Reading an antibody interface with a Paenibacillus KTSC domain-containing protein

Our target, a KTSC domain-containing protein from Paenibacillus: MKPNMLFIGSKQIDYVQYDEASGQLYIHYATGRTDAYCSVSPHWYERLLHSENRYDDVVQLTVRSRSESSDQRAVSVDRGSRSN

Our starting antibody Fv: VH: QVQLTESGPGLVAPSQSLSITCTVSGFSLTNAIVHWVRQPPGKGLEWLVVILLEDLTAYNSALKSRLSISKDNSKSQVFLKMNSLQTDDTAMYYCARLGLYYYWGQGTTLTVSS VL: DIELTQSPATLSVTPGDSVSLSCRASQSVGKLLHWYQQKSHESPRLLIKYADYSISGIPSRFSGSGSGTDFTLSINSVETEDFGMYFCQQIYSTPFTFGGGTKLEIK

Structure prediction before any mutation:
């Protein structure tokens, strides 16, 4: 069973949390901000689990998601922030 | 200020079940990560379980068959349950909130003895 | 499970000495390793995140270094309040195991 969370270990990104049922990846930043990314495959998450540089892999996901599809667009979830 | 406080039964007989409560204040459990860690007397630390957003969990696989974790966001409480207690489950049990800063409770002692 | 081996088991020093504590992982954990201090009858206290990231409120005499399998906690000019146990923890993969600890004691 794959773990539902992985620490990233950078000053910018603390950890990620993956929900395999929904295909959503939550990115928890050191600032307390959380972004959600949809359509993240179990295969990609499995490779992240064993990655020696999890930060680069997560950053590449965020960049690719913004350039390819609105279905993969980041949604910021922030504590105490008002949403529009 | 952030505070976590563990409470539990103190003394339990072997083969019984345990429920320990972590009561938190100074932050919302909804988006928080809470870990449970135990420490047998005079020994090192053993990681048990974590509860995450949307009640996702990860367990120490050696203990997974006997452990469960849950929370009640409205009561600001996290619950650790453990079945089939043995004497080597005797330990100090801590809950801890992770994040930018790590906050630990003071711990609660569980003794498993006949 | 990833094993963490801390050495030495006990380190006897005089206040003012500078010391290094070692933590070796059985496989690479990248920089995903934390250091804790635990004084007698107290909860653990996080000193260093992610091998070398400083924590607000922790004295600057504490520093960390290393990656992969070999990690070091350094204490520059030990003070009397620093005596106690020190643990490393890997947070690379579950279970997030701890080392056996190093006891820092007065000589």

Every structure and binding effect here is computed, with nothing measured. Numbering runs sequentially along each chain. Antibody residues carry VH or VL, and all others belong to the target.

The site spans strands, loops and a helical edge. At the start, VH Leu98 and VL Leu32, Ile91 and Phe96 gather around the strand residue Phe7. VH Ile33 meets Tyr15, while CDR-H2 lies against Asn4, Met5, Gln17 and His28. At the helical edge, VL Tyr92 hydrogen-bonds to His50 and Arg54, and VL Ser28 to nearby Glu52. We compare each mutant with the incumbent, the best design so far.

1. VH L56S with VL Y50H, I91F and Y92Q ranks lower. The original side chains cover much of the site: VH Leu56 touches Asn4 and Gln17, VL Tyr50 touches Gly9, VL Ile91 meets Phe7, and VL Tyr92 holds the helical edge. The mutant cannot be placed reliably, so we cannot single out a swap.

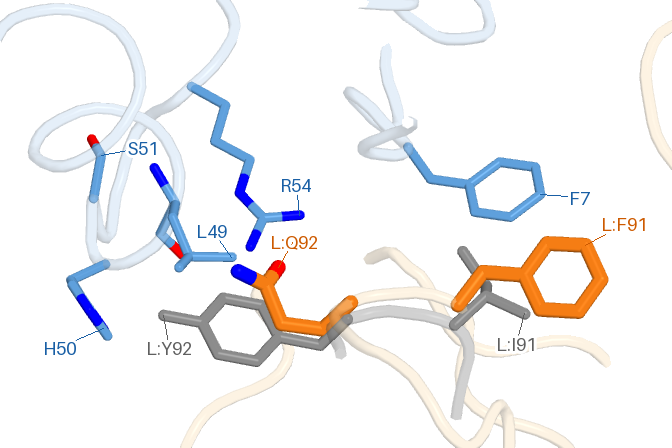
VL Y92Q and I91F, overlaid on the earlier pose near target Phe7, His50 and Arg54, with old side chains gray, new ones orange and target residues blue. Here and below, any dashes link polar atoms that lie close in one sampled model; the text counts only contacts that most of the models share.

2. VL S28H with VL Y92D is predicted to be deleterious. VL Ser28 in CDR-L1 bonds to Glu52, and VL Tyr92 in CDR-L3 bonds to the His50 backbone and rests against Arg54. Aspartate might seem a natural partner for arginine, but it lacks the ring's reach and surface. With the mutant's pose uncertain, that explanation is tentative.

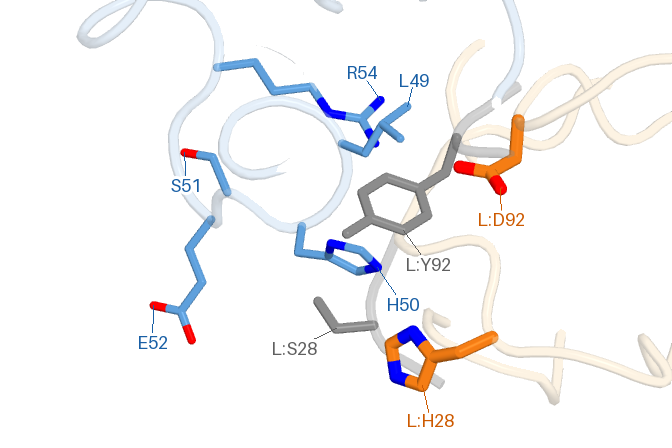
VL Y92D and S28H beside target His50, Glu52 and Arg54.

3. VH E54F with VL I91L ranks higher and becomes the incumbent. VH Glu54 in CDR-H2 has no lasting contact, whereas phenylalanine reaches Tyr26, plausibly burying useful aromatic surface. VL Leu91 stays against Phe7, as isoleucine does. The pair gains despite losing the bond from VL Ser28 to Glu52.

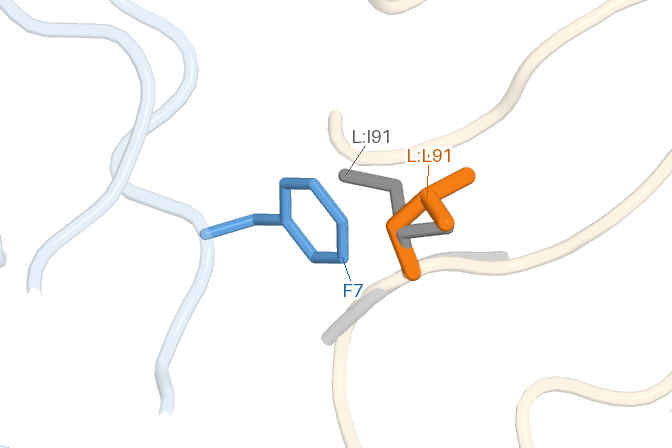
VL I91L beside target Phe7.

4. VH L53F with VL Y50Q is far less likely to bind, by the model. In the incumbent, VH Leu53 fits against Gln17 and His28, with its backbone bonded to Gln17. VL Tyr50 in CDR-L2 touches Phe7 and Gly9 and bonds to Asp14. Adding a ring at one spot and removing one at the other could each disturb the fit, and no dependable pose emerges.

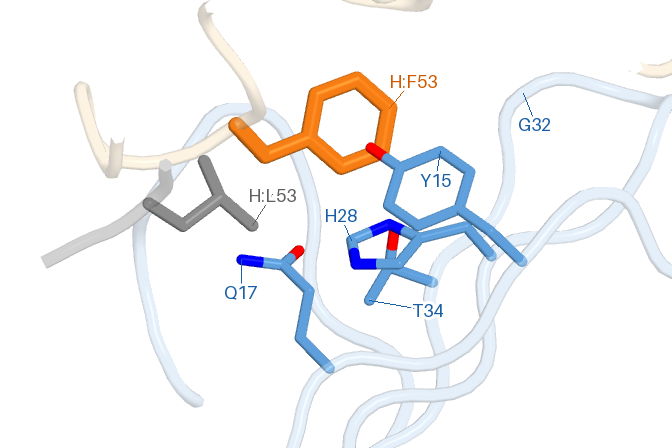
VH L53F near target Tyr15, Gln17 and His28.

5. VH I33M with VH L98M is computed to be favorable, and both carry forward. In CDR-H1, VH Ile33 touches only Tyr15, while the longer, flexible methionine also reaches Met5 and Phe7. In CDR-H3, VH Met98 gives up leucine's glancing contact with Phe7, and the VH Leu100 backbone gains a bond to Asp14. Fuller coverage of the hydrophobic patch may contribute.

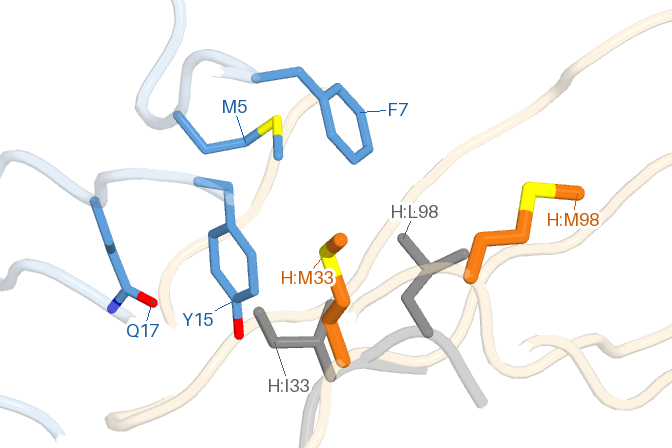
VH I33M and L98M near target Met5, Phe7 and Tyr15.

6. VH S28Y, L53I and L100Y with VL F96R rank far worse. VH Ser28 has no regular partner, but VH Leu53 contacts Gln17 and His28, VH Leu100 contacts Asp14 and Ala30, and VL Phe96 lies against Met5 and Phe7. Putting arginine's charge into that nonpolar patch looks costly, although several swaps and an unresolved pose leave the cause open.

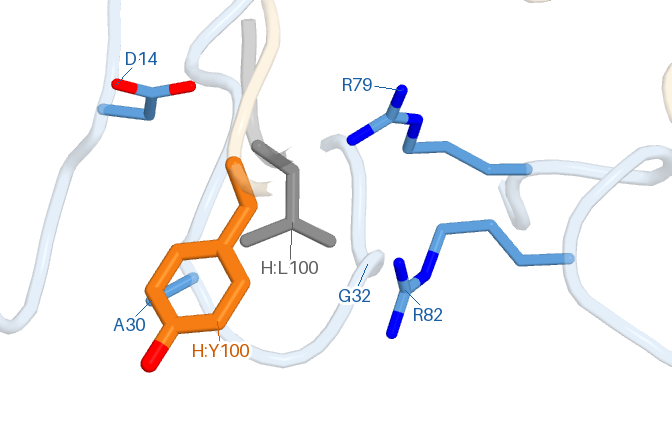
VH L100Y, overlaid on the earlier pose near target Asp14, Ala30 and Gly32.

7. VH F54L with VL L32Y is predicted to be strongly deleterious. The first swap removes the ring that meets Tyr26, and the second puts a larger, hydroxyl-bearing side chain where leucine touches Phe7. We have no trustworthy pose to separate their effects.

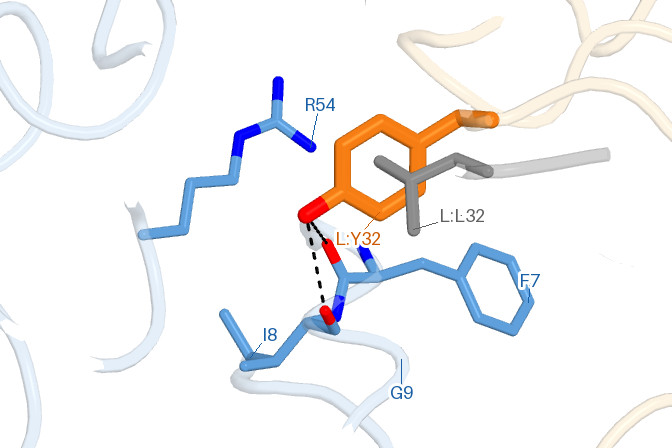
VL L32Y near target Phe7, Ile8, Gly9 and Arg54.

8. VH M33L with VH L56F ranks much higher and takes over as incumbent. VH Leu33 keeps only Tyr15 of methionine's partners, and VH Phe56 keeps Asp19 while leaving Asn4 and Gln17. But the pose shifts: VH His35 now meets Phe7, and VH Asn31 bonds to Tyr15 and Thr34, as some other contacts lapse. Since both swapped residues touch less, the gain probably reflects how the whole antibody sits.

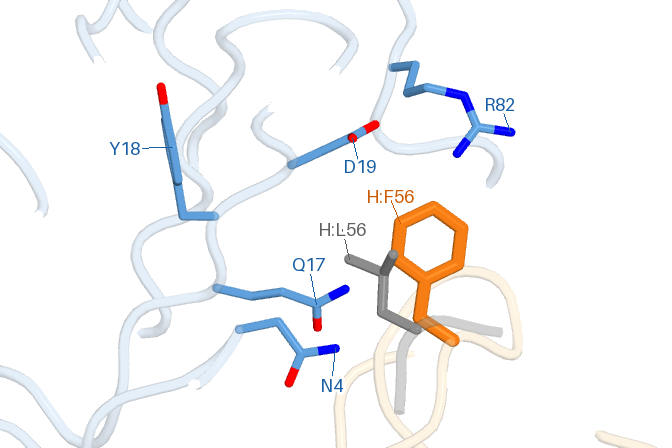
VH L56F near target Asn4, Gln17 and Asp19.

9. VH F54L with VH L100F is computed to be highly unfavorable. VH Leu54 retains Tyr26 but loses phenylalanine's contact with Arg82. VH Phe100 retains Asp14 and Ala30 but loses Lys11, and the bonds from VH Asn31 and Tyr101 disappear. Both mutants carrying VH F54L fare badly, which suggests that this ring matters, though neither isolates it.

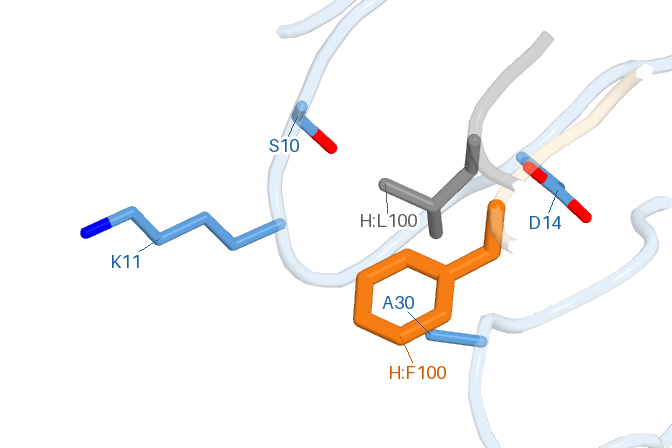
VH L100F near target Lys11, Asp14 and Ala30.

10. VH A58D with VL G30S, K31N and Y53D is more likely to bind, by the model, and all are kept. VH Ala58 only grazes Asn4, whereas aspartate lies against Pro3 and Asn4 and bonds to the Asn4 side chain and the Asn4 and Met5 backbone. In CDR-L1, previously unengaged positions find partners: VL Ser30 bonds to the Glu52 backbone and VL Asn31 to that of Gly9. VL Asp53 gives up tyrosine's bond to Gly9 and merely brushes Lys11, and VH Asn31 loses its bonds. Short polar side chains appear to suit this exposed backbone.

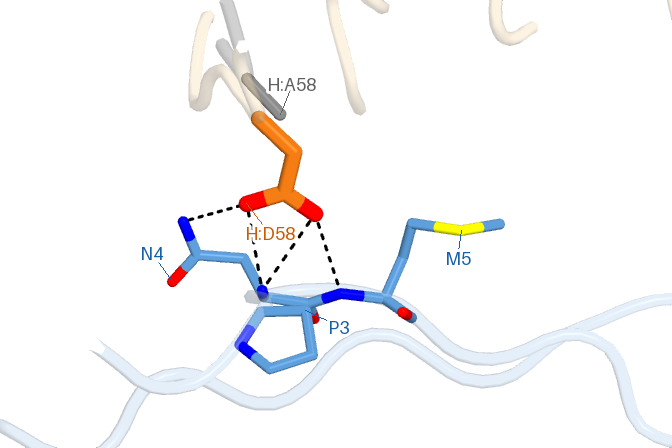
VH A58D beside target Pro3, Asn4 and Met5.

11. VH L100I with VL N31V is predicted to be neutral, so the incumbent stays. VH Ile100 loses Lys11 but keeps Ala30 and the bond to Asp14, which uses the antibody's backbone and so needs no particular side chain. VL Val31 cannot reproduce asparagine's bond to Gly9, suggesting that this bond is dispensable.

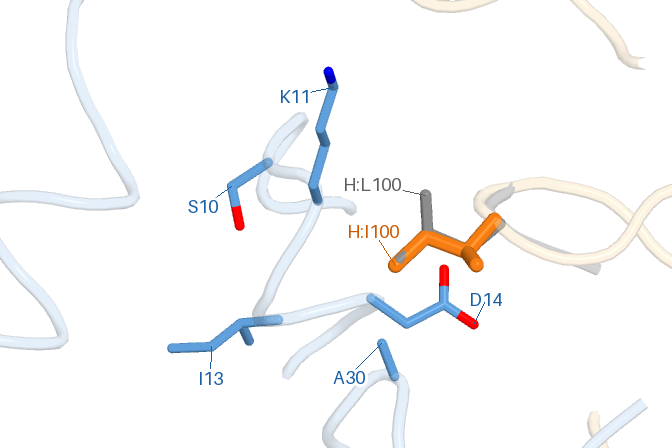
VH L100I near target Lys11, Asp14 and Ala30.

12. VH F56Y with VH L100Y ranks about level and is not adopted. VH Tyr56 adds a hydrogen bond to Asp19, while VH Tyr100 keeps Asp14 and Ala30 but leaves Lys11. VL Leu32 also loses Gly9. These changes may cancel, or the new bond may simply replace one to water. A ring evidently can fit at VH 100, making VH F54L the likelier liability in mutant 9.

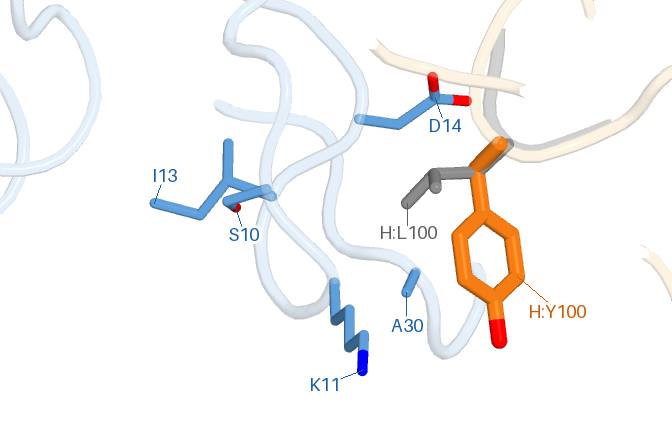
VH L100Y near target Lys11, Asp14 and Ala30.

13. VH L53A with VH D58Y ranks far lower. VH Ala53 keeps the backbone bond to Gln17 and adds one to Tyr15, but loses leucine's packing. VH Tyr58 touches Asn4 and Met5 without any of aspartate's hydrogen bonds. Neighboring VH Leu52 and Thr57 release Asn4, and VH Phe56 releases Asp19. The loosening of CDR-H2 seems to outweigh the gains in CDR-H1.

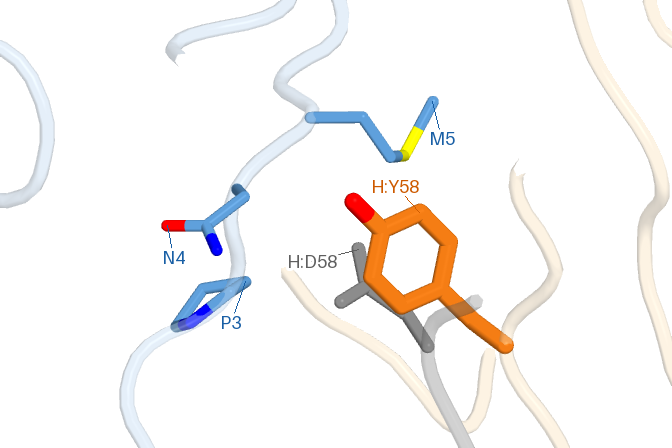
VH D58Y beside target Pro3, Asn4 and Met5.

14. VH G99P with VL S28D, Y50F and T94K is computed to be unfavorable. VH Pro99 and VL Lys94 firm up faint contacts with Asp14 and Pro3, respectively, and VL Phe50 adds Phe7 to its Gly9 contact. However, VL Asp28 loses serine's bond to Glu52, perhaps through charge repulsion. VH His35 also leaves Phe7, and VH Asp58 loses its bond to the Asn4 side chain. The added packing apparently fails to compensate.

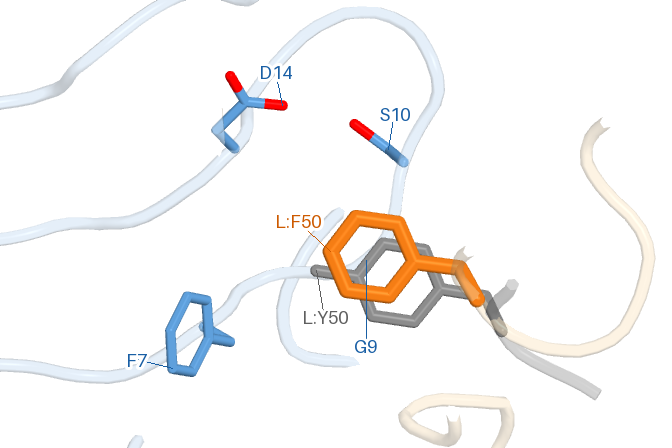
VL Y50F near target Phe7, Gly9 and Asp14.

15. With VH G99E and VL S30P, the ranking hardly moves and the incumbent remains. VH Glu99 reaches Tyr15, where glycine only skims Phe7 and Asp14, but VH Leu100 loses its packing on Lys11, Asp14 and Ala30. VL Pro30 rests against Glu52 in place of serine's hydrogen bond. This looks like an even exchange.

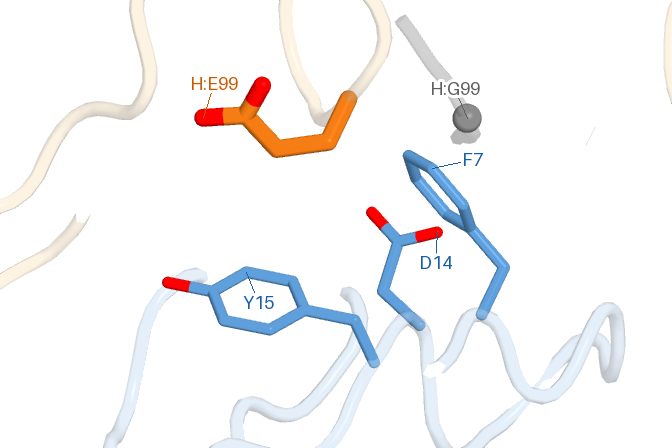
VH G99E near target Phe7, Asp14 and Tyr15.

16. VL S28R with VL L32F is predicted to make little difference, and is set aside. Despite its complementary charge, VL Arg28 only grazes Ser51 and Glu52, losing serine's bond. VL Phe32 adds Ile8 to leucine's contacts with Phe7, Gly9 and Arg54. VH Asn31 regains its bonds while VL Asn31 loses its own. There is room for a ring at VL 32 in this design, so bulk alone is a doubtful explanation for mutant 7.

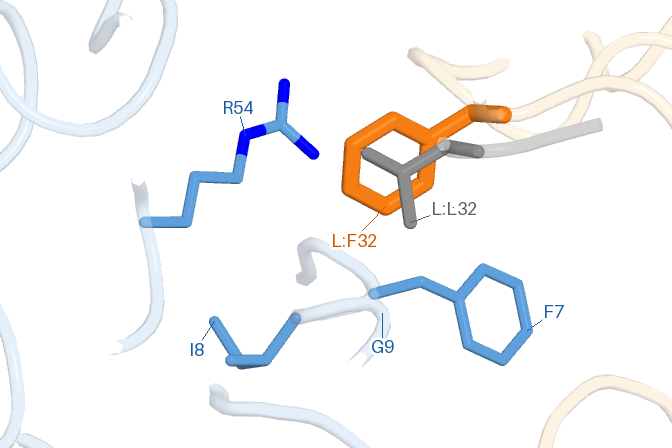
VL L32F near target Phe7, Ile8, Gly9 and Arg54.

17. VH S28T with VH L52R ranks much worse. VH Ser28 makes no persistent contact, whereas VH Leu52 nestles against Asn4, Met5 and Gln17. A long, charged arginine in that space is the more plausible culprit, though the mutant gives no reliable pose to confirm it.

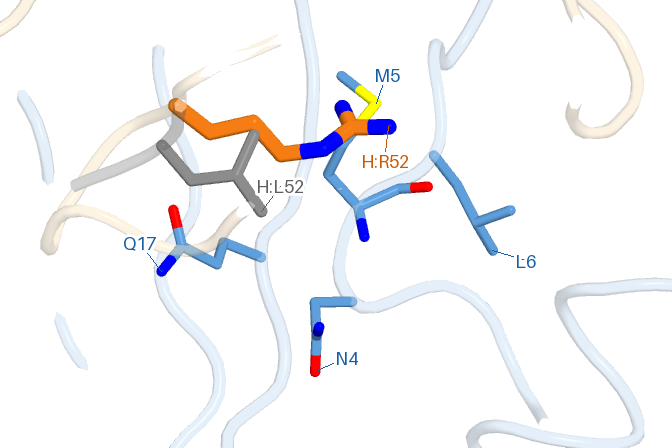
VH L52R, overlaid on the earlier pose near target Asn4, Met5 and Gln17.

The best design overall is mutant 10, which ranks far above the start and has a confidently predicted interface. It carries VH I33L, E54F, L56F, A58D and L98M, with VL G30S, K31N, Y53D and I91L.

Its sequence: VH: QVQLTESGPGLVAPSQSLSITCTVSGFSLTNALVHWVRQPPGKGLEWLVVILLFDFTDYNSALKSRLSISKDNSKSQVFLKMNSLQTDDTAMYYCARMGLYYYWGQGTTLTVSS VL: DIELTQSPATLSVTPGDSVSLSCRASQSVSNLLHWYQQKSHESPRLLIKYADDSISGIPSRFSGSGSGTDFTLSINSVETEDFGMYFCQQLYSTPFTFGGGTKLEIK

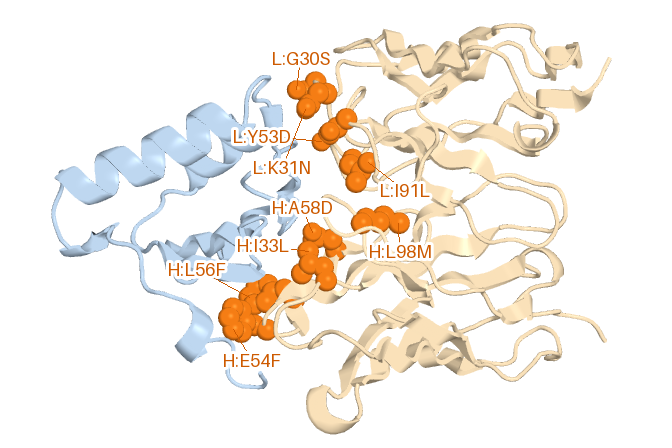
The final complex, with the target pale blue, the antibody pale orange and side chains that differ from the start as orange spheres.

So what does this target want? The predictions favor a largely nonpolar cradle for Met5, Phe7 and Tyr15, supplied by VH Leu33 and His35 and VL Leu32, Leu91 and Phe96. In CDR-H2, they favor leucines at VH 52 and 53 against Gln17, phenylalanine at VH 54 against Tyr26, a ring at VH 56 against Asp19, and aspartate at VH 58 bonding to Asn4 and Met5. VL Tyr92 holds the helical edge, and VL Tyr50 covers Gly9. The small polar residues of CDR-L1 suit Gly9 and Glu52 but appear replaceable, and VH 100 accepts several large side chains while its backbone bonds to Asp14.

The predictions argue against arginine at VH 52 or VL 96, against giving up the rings at VH 54 or VL 92, and against replacing VH Leu53, VH Asp58 or VL Tyr50. Because the swaps always come in groups, each preference is an inference, best judged by what happens across the whole interface.